# Mutational analysis of a minibinder against a bacterial FAS1 domain-containing protein

The surface that the binder covers on its target, a bacterial FAS1 domain-containing protein, is mostly helical. An alanine-rich stretch lies beside a patch of leucine, methionine and proline, with acidic side chains around them. The binder is a helical miniprotein of 85 residues that meets this surface chiefly through helix 4, with additional contacts from helices 1 and 3. All structures and binding effects described here are computed predictions, not measurements.

Target sequence: MSLLTSTSAYSGGHMGDKDHTMPSKDVVETAISAGNFETLAAALSAAGLVETLKSEGPFTVFAPTDEAFAMLPAGTVEMLLMPANKQKLIDILTYHVVAGDVKAADVIKLSSAETLNGQTVSIKILDGKVFINNATVTATDIESTNGIIHVIDTVLIPE

Starting binder sequence: DNEEDLEELLEMLREYDEENYEEAKEILRELYKLVEEVEDEEDAERLVKEYMREEFKKRGLSESMFYIAFVFFRNFLRRIFRRRQ

Predicted structure:
Amino acid sequence: MSLLTSTSAYSGGHMGDKDHTMPSKDVVETAISAGNFETLAAALSAAGLVETLKSEGPFTVFAPTDEAFAMLPAGTVEMLLMPANKQKLIDILTYHVVAGDVKAADVIKLSSAETLNGQTVSIKILDGKVFINNATVTATDIESTNGIIHVIDTVLIPE
Amino acid sequence: DNEEDLEELLEMLREYDEENYEEAKEILRELYKLVEEVEDEEDAERLVKEYMREEFKKRGLSESMFYIAFVFFRNFLRRIFRRRQ
């Protein structure tokens, strides 16, 4: 009865897959272990934000995939990673972070959220999909020890 | 050409972390040789990531340096494969 929504049909028959018991990784480690956030990891490193995001939080991170970064004009990522652009990179990356533990169920009740950048993102639901500005949320509620990750398909660019 | 792109990449890496540049350069030049033998782009990216991670770890280079160097080299690698077509 309790298995009507069971993970056994979805995950190969075990309730105890590698991350099911409880988070053991912070938001940074969680994103890195997923394997499709290498550009985000490089950007956080170049911006000097890794230790900030390893702190107690809680943080809600709208994490763009490597594919999302690849949609930026050629050479943009490389330029942003250079030390001369560190502040601009910080501004962009902190635009992806909201203070607090904001689950998908809470995100869909909001029309906007203030980011650590100080600027707001807009939140819209259209045809059952959640949009943060022009980015589509493709996965939600990835839990970590100090926050939550929502995966997005587009890099959020502040004004 | 590929050699000019590699030199440009190495110069960007020097600007990022001059102190560790010489060891990183050695690794990236070896990777350039290795990827010339690989025909599939996804196989090449996997080889680069695995080789670079292991070499950076062995030499005590930071995870920060690894992520930066990997992204620079992966973008260079994509240009190599685009030129092969």

Each trial applies one or more mutations to the working design, the best binder up to that point, and is compared with it.

## Helix 4 and the flanking helix 1

Trial 1 introduces Arg74Ser, and the variant is predicted to be a far weaker binder than the starting design. Arg74, on binder helix 4, donates a hydrogen bond to target Thr39 and forms a salt bridge with target Asp66. With serine, the binder cannot be placed reliably on the target. A short, neutral side chain presumably lacks the reach and charge for these interactions, and Arg74 stays.

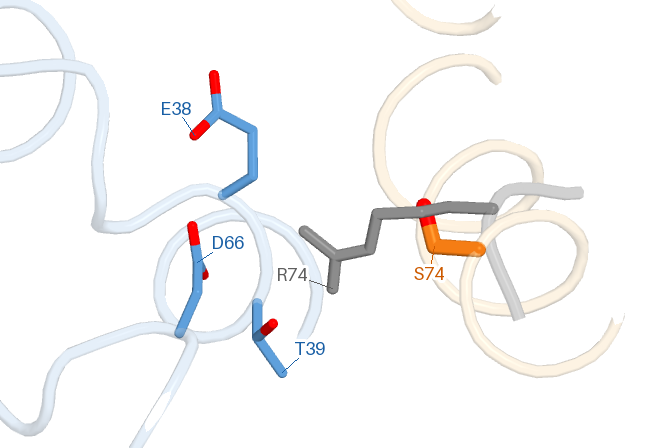
Arg74Ser with target Glu38, Thr39 and Asp66; close-ups show the old side chain in gray, the new one in orange and target residues in blue. The close-ups each come from a single predicted structure, whose polar contacts are dashed; a bond that most other predictions lack is treated as absent in the text.

Under Met12Ile + Tyr67Ile, in trial 2, predicted affinity moves sharply downward. Binder Met12, on helix 1, rests against target Glu78 and Met82, while binder Tyr67, on helix 4, covers target Ile32, Ala41 and Ala42. The variant has no dependable binding mode and is discarded. Branched isoleucine may substitute poorly for either a flexible chain or a flat ring, but the effects cannot be separated.

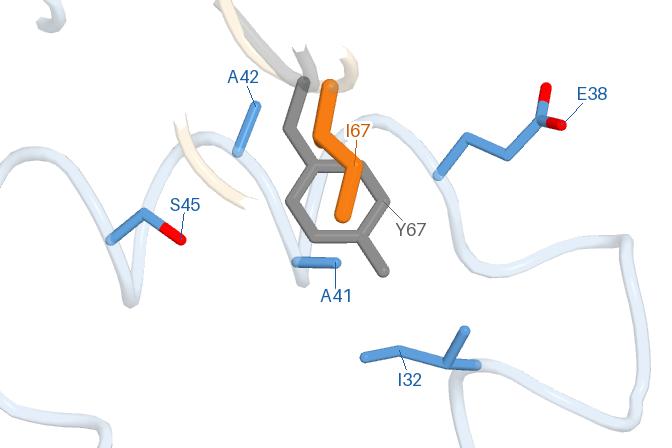
Tyr67Ile with target Ile32, Glu38, Ala41, Ala42 and Ser45.

With Tyr16Ala + Ser64Thr introduced in trial 3, computed affinity falls steeply. Binder Tyr16, on helix 1, lies against target Ala46 and Pro83, whereas binder Ser64, on helix 4, only grazes target Ser45. The variant's position on the target is uncertain. Removing the aromatic ring is the larger chemical change and a plausible cause, although threonine may contribute. Neither mutation is kept.

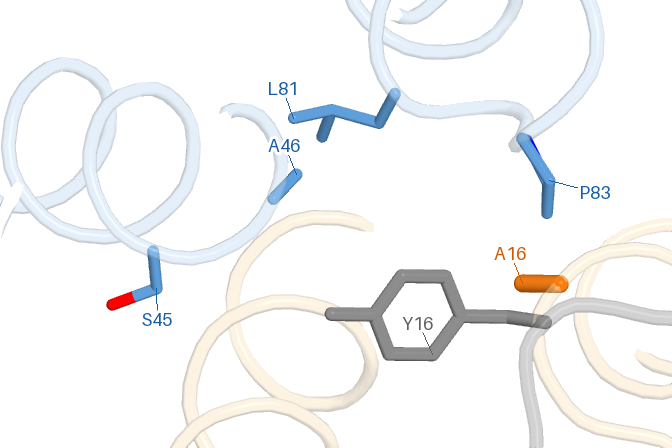
Tyr16Ala with target Ser45, Ala46, Leu81 and Pro83.

## The alanine-rich face of the target

With Tyr67Val + Ile68Phe, in trial 4, the binder is expected to hold the target far less firmly. Binder Ile68 sits on target Ala42 and Ala46, next to the patch under binder Tyr67. No trustworthy complex emerges, and the pair is dropped. Alanines allow helices to approach closely, so phenylalanine may be too bulky here, while valine may leave the neighbouring patch uncovered.

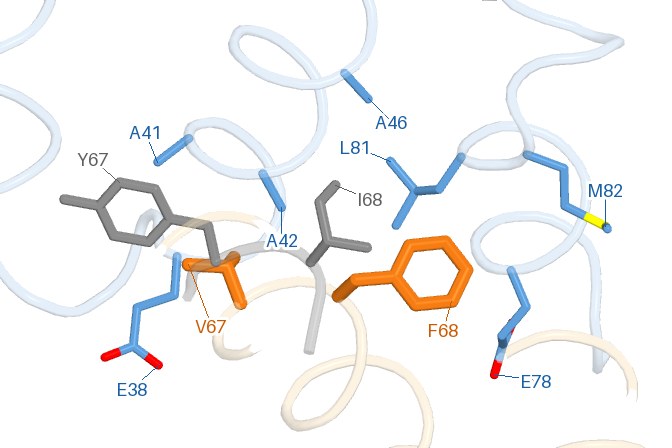
Tyr67Val + Ile68Phe with target Glu38, Ala41, Ala42, Ala46, Glu78, Leu81 and Met82.

The Tyr67Asp variant of trial 5 is predicted to bind the target worse. It trades the ring over target Ile32, Ala41 and Ala42 for a short carboxylate, whose contacts cannot be assigned with confidence. Burying a charge against nonpolar groups is generally costly, and nearby target Glu38 may add repulsion. The working design is unchanged.

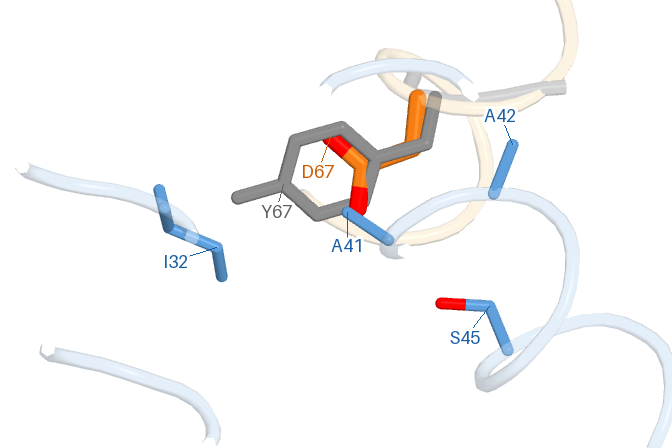
Tyr67Asp with target Ile32, Ala41, Ala42 and Ser45.

Trial 6 assesses Tyr67His, and the binder is predicted to outperform the working design. Histidine covers target Ile32, Ala41 and Ala42 as tyrosine does, and binder Ile68 gains a contact with target Ser45. Unlike isoleucine, valine or aspartate, histidine preserves a flat ring, and its smaller size may let the helix settle more closely. His67 is carried forward.

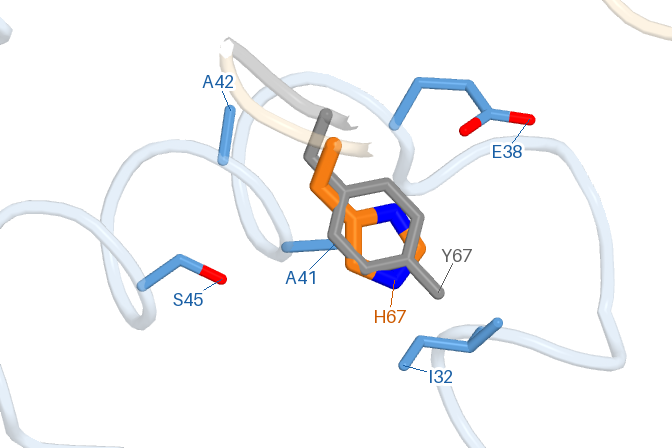
Tyr67His with target Ile32, Glu38, Ala41, Ala42 and Ser45.

Versus this working design, the Tyr16Leu + Ile68Leu variant of trial 7 is modelled as much the weaker binder. Beforehand, binder Tyr16 meets target Ala46 and Pro83, and binder Ile68 meets target Ala42, Ser45 and Ala46. Afterwards, the complex is poorly defined. Both replacements are hydrophobic, which suggests that shape matters at one or both sites. Neither is retained.

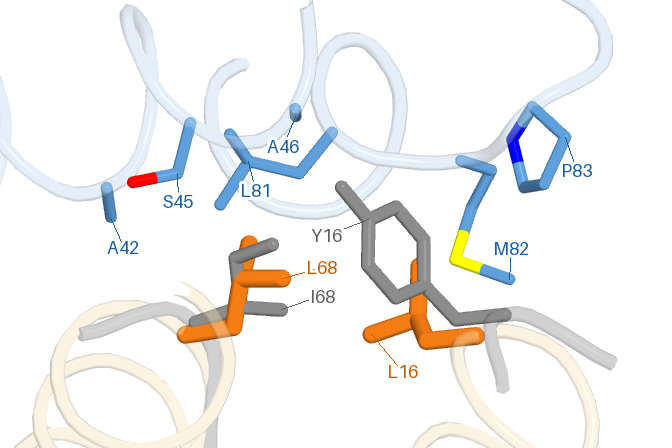
Tyr16Leu + Ile68Leu with target Ala42, Ser45, Ala46, Leu81, Met82 and Pro83.

Under Met12Tyr + Ile68Tyr, in trial 8, computed affinity drops a long way. In the working design, binder Met12 touches target Met82, and binder Ile68 fits against target Ala42, Ser45 and Ala46. The variant finds no reliable placement and is set aside. Crowding at binder position 68 would agree with the phenylalanine trial, but neither aromatic replacement is tested alone.

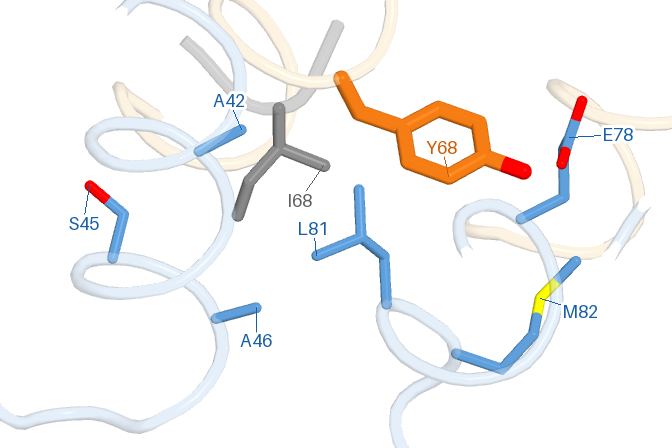
Ile68Tyr with target Ala42, Ser45, Ala46, Glu78, Leu81 and Met82.

## The polar edges and centre of the helix 4 contact

With Ser64Asp + Asn75Glu introduced in trial 9, predicted affinity rises. Binder Ser64 only brushes target Ser45 and Val50, whereas Asp64 sits against Ser45 and forms a hydrogen bond with it. Binder Glu75 still touches target Glu78, but loses the hydrogen bond made by Asn75 and brings like charges together. The contacts point to Asp64 as the likelier benefit, though no variant isolates it. Both mutations are carried forward.

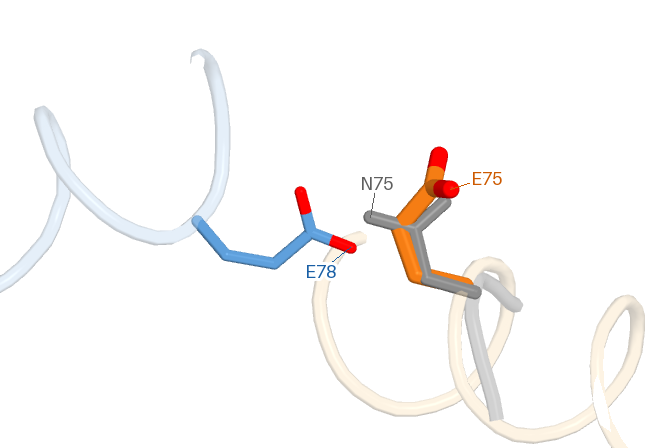
Asn75Glu with target Glu78.

With Ile68Val, in trial 10, the binder is expected to hold the target more firmly. Isoleucine at this stage contacts target Ser45 and Ala46, while the shorter valine rests on target Ala42. Binder Met12 gains contact with target Glu78, and binder Glu15 and Phe72 with target Met82. In exchange, binder Tyr16 loses its contact with target Pro83 and a hydrogen bond to the backbone of target Leu81, and binder Val71 also parts from Leu81. Trimming the side chain appears to let the binder reseat itself. Val68 is kept.

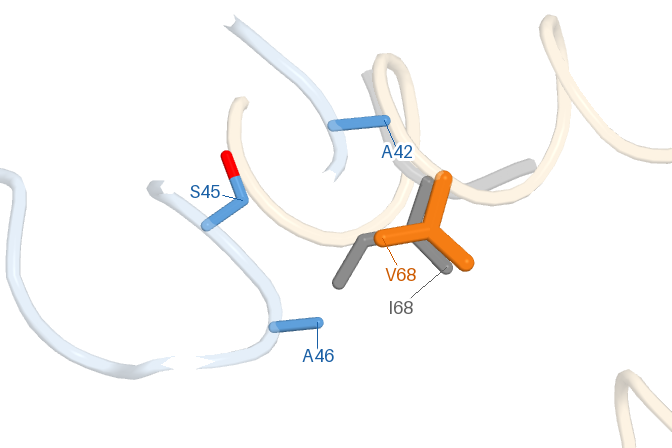
Ile68Val with target Ala42, Ser45 and Ala46.

## The Leu81 patch and acidic rim of the target, and binder helix 2

The His67Tyr + Phe72Asp variant of trial 11 is predicted to bind far worse. Tyrosine covers the same target residues as histidine. Binder Phe72, on helix 4, lies against target Glu78, Leu81 and Met82, but aspartate scarcely reaches Glu78 and Leu81. Binder helix 1 loses contacts with target Ala46, Glu78 and Met82, although its Tyr16 gains a hydrogen bond to the backbone of target Ser45, and binder Val68 picks up target Ser45 and Ala46. A carboxylate probably suits this nonpolar, acid-edged patch poorly, and undoing Tyr67His may add to the cost. The pair is rejected.

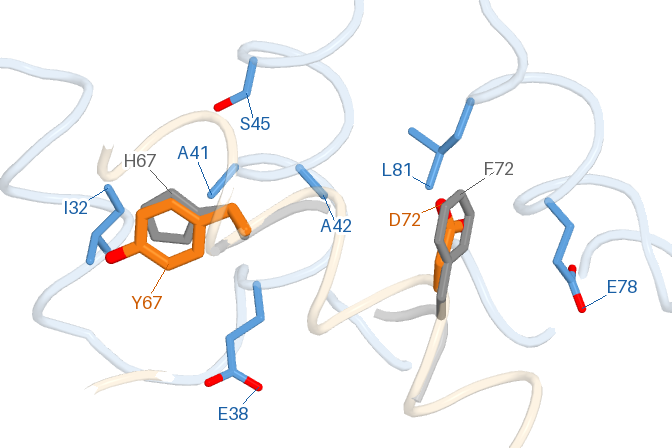
His67Tyr + Phe72Asp with target Ile32, Glu38, Ala41, Ala42, Ser45, Glu78 and Leu81.

Trial 12 assesses Ala24Val, and the modelled binder underperforms the working design. Position 24, on binder helix 2, makes no persistent target contact with either side chain, yet binder Phe72 loses touch with target Met82. The added bulk might shift the binder's helices, but the contacts do not establish a cause. Ala24 stays.

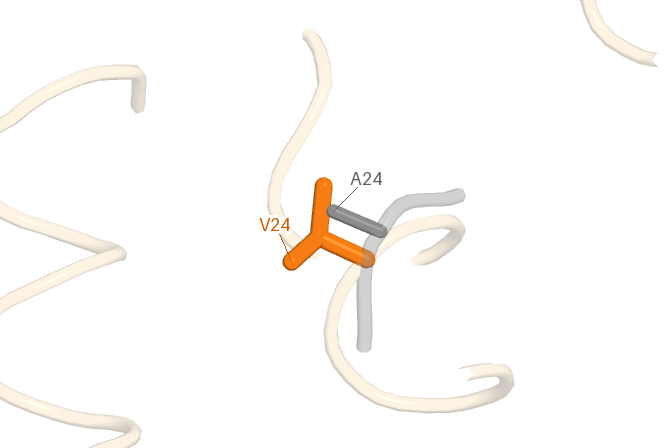
Ala24Val, with no target residue near enough to be drawn.

Versus the working design, the His67Tyr + Phe72Met variant of trial 13 is predicted to be the weaker binder by a wide margin. Tyrosine again keeps the contacts of histidine, while methionine retains only target Leu81. Binder Arg74 switches its salt bridge from target Asp66 to Glu38, and binder Val71 gains target Thr39 and Leu81. Binder Met12 and Phe70 lose target Glu78 and Glu38, respectively. Either mutation could drive this rearrangement, and neither is kept.

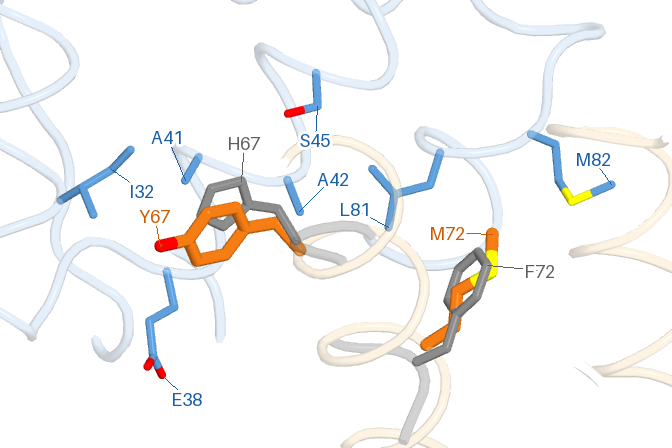
His67Tyr + Phe72Met with target Ile32, Glu38, Ala41, Ala42, Ser45, Leu81 and Met82.

Under Arg74Leu, in trial 14, computed affinity moves downward. The hydrogen bond to target Thr39 and the salt bridge with target Asp66 disappear, and leucine makes no lasting contact in their place. Together with the serine result, this suggests that the site depends on arginine's charged, hydrogen-bonding tip. Arg74 is retained.

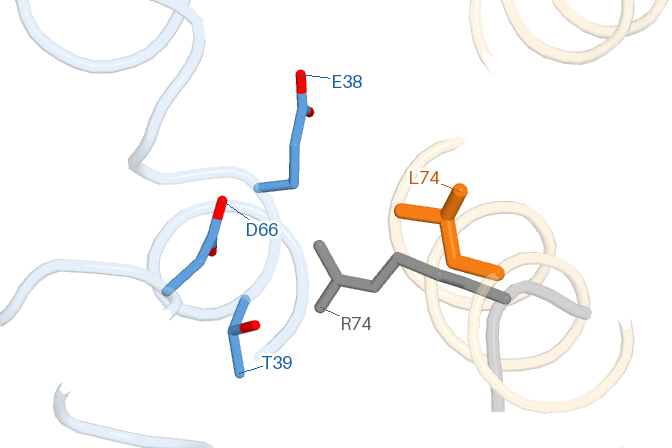
Arg74Leu with target Glu38, Thr39 and Asp66.

With Leu34Arg + Arg74Ala introduced in trial 15, predicted affinity falls sharply. Alanine likewise gives up the interactions with target Thr39 and Asp66. Position 34, on binder helix 2, has no stable target contact before or after. Losing Arg74 probably explains part of the decline, and the new charge may also disturb the binder's fold. Both mutations are discarded.

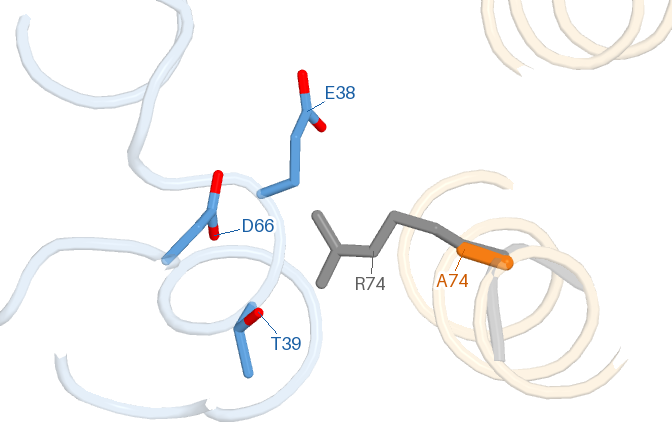
Arg74Ala with target Glu38, Thr39 and Asp66.

With Glu36Gln + Phe72Leu, in trial 16, the binder is expected to hold the target more firmly. Leucine keeps phenylalanine's contacts with target Glu78 and Leu81 but not Met82, and binder Val71 gains target Glu38. Position 36, on binder helix 2, makes no sustained target contact in either form. Leucine may fit the patch more comfortably, or removing a negative charge may help near an acidic surface; the trial cannot distinguish these. Both mutations are adopted.

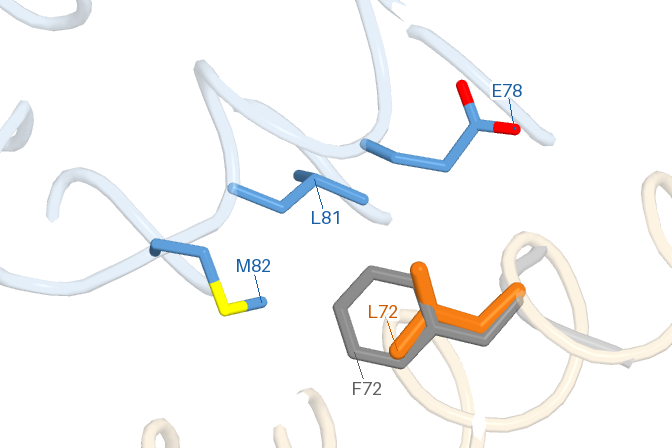
Phe72Leu with target Glu78, Leu81 and Met82.

## The interface as a whole

The best design carries Glu36Gln + Ser64Asp + Tyr67His + Ile68Val + Phe72Leu + Asn75Glu. It is predicted to bind far better than the starting design, and its interface is modelled with confidence.

Final binder sequence: DNEEDLEELLEMLREYDEENYEEAKEILRELYKLVQEVEDEEDAERLVKEYMREEFKKRGLSEDMFHVAFVLFREFLRRIFRRRQ

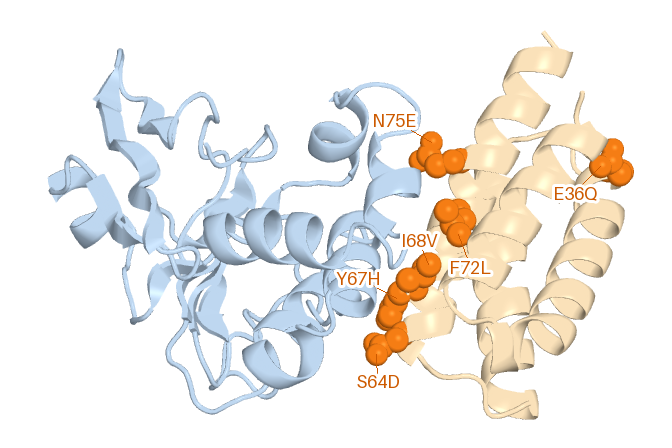
The final complex, with the target in pale blue, the binder in pale orange and side chains that differ from the start as orange spheres.

The predictions favor a binder whose helix 4 presents compact side chains to the target's alanine-rich face: a small ring, histidine, at position 67 and valine at position 68. They also favor a nonpolar residue such as leucine at position 72 against target Leu81, and arginine at position 74 to reach target Thr39 and Asp66. Aspartate at position 64 supplies a hydrogen bond to target Ser45. The merits of binder Asp64 and Leu72 remain inferred, because they arrive with Glu75 and Gln36, respectively.

Around this core, the favored design keeps binder Met12, Glu15 and Tyr16 against the target surface formed by Ala46, Glu78 and Met82. Binder Lys49 forms a salt bridge with target Glu38, which binder Phe70 and Val71 also touch.

The predictions disfavor replacing binder Arg74, placing aspartate at position 67 and enlarging Ala24 to valine. On the less direct evidence of paired mutations, they also argue against branched aliphatic residues at binder position 67, aromatic bulk at 68, a negative charge at 72 and loss of the ring at 16.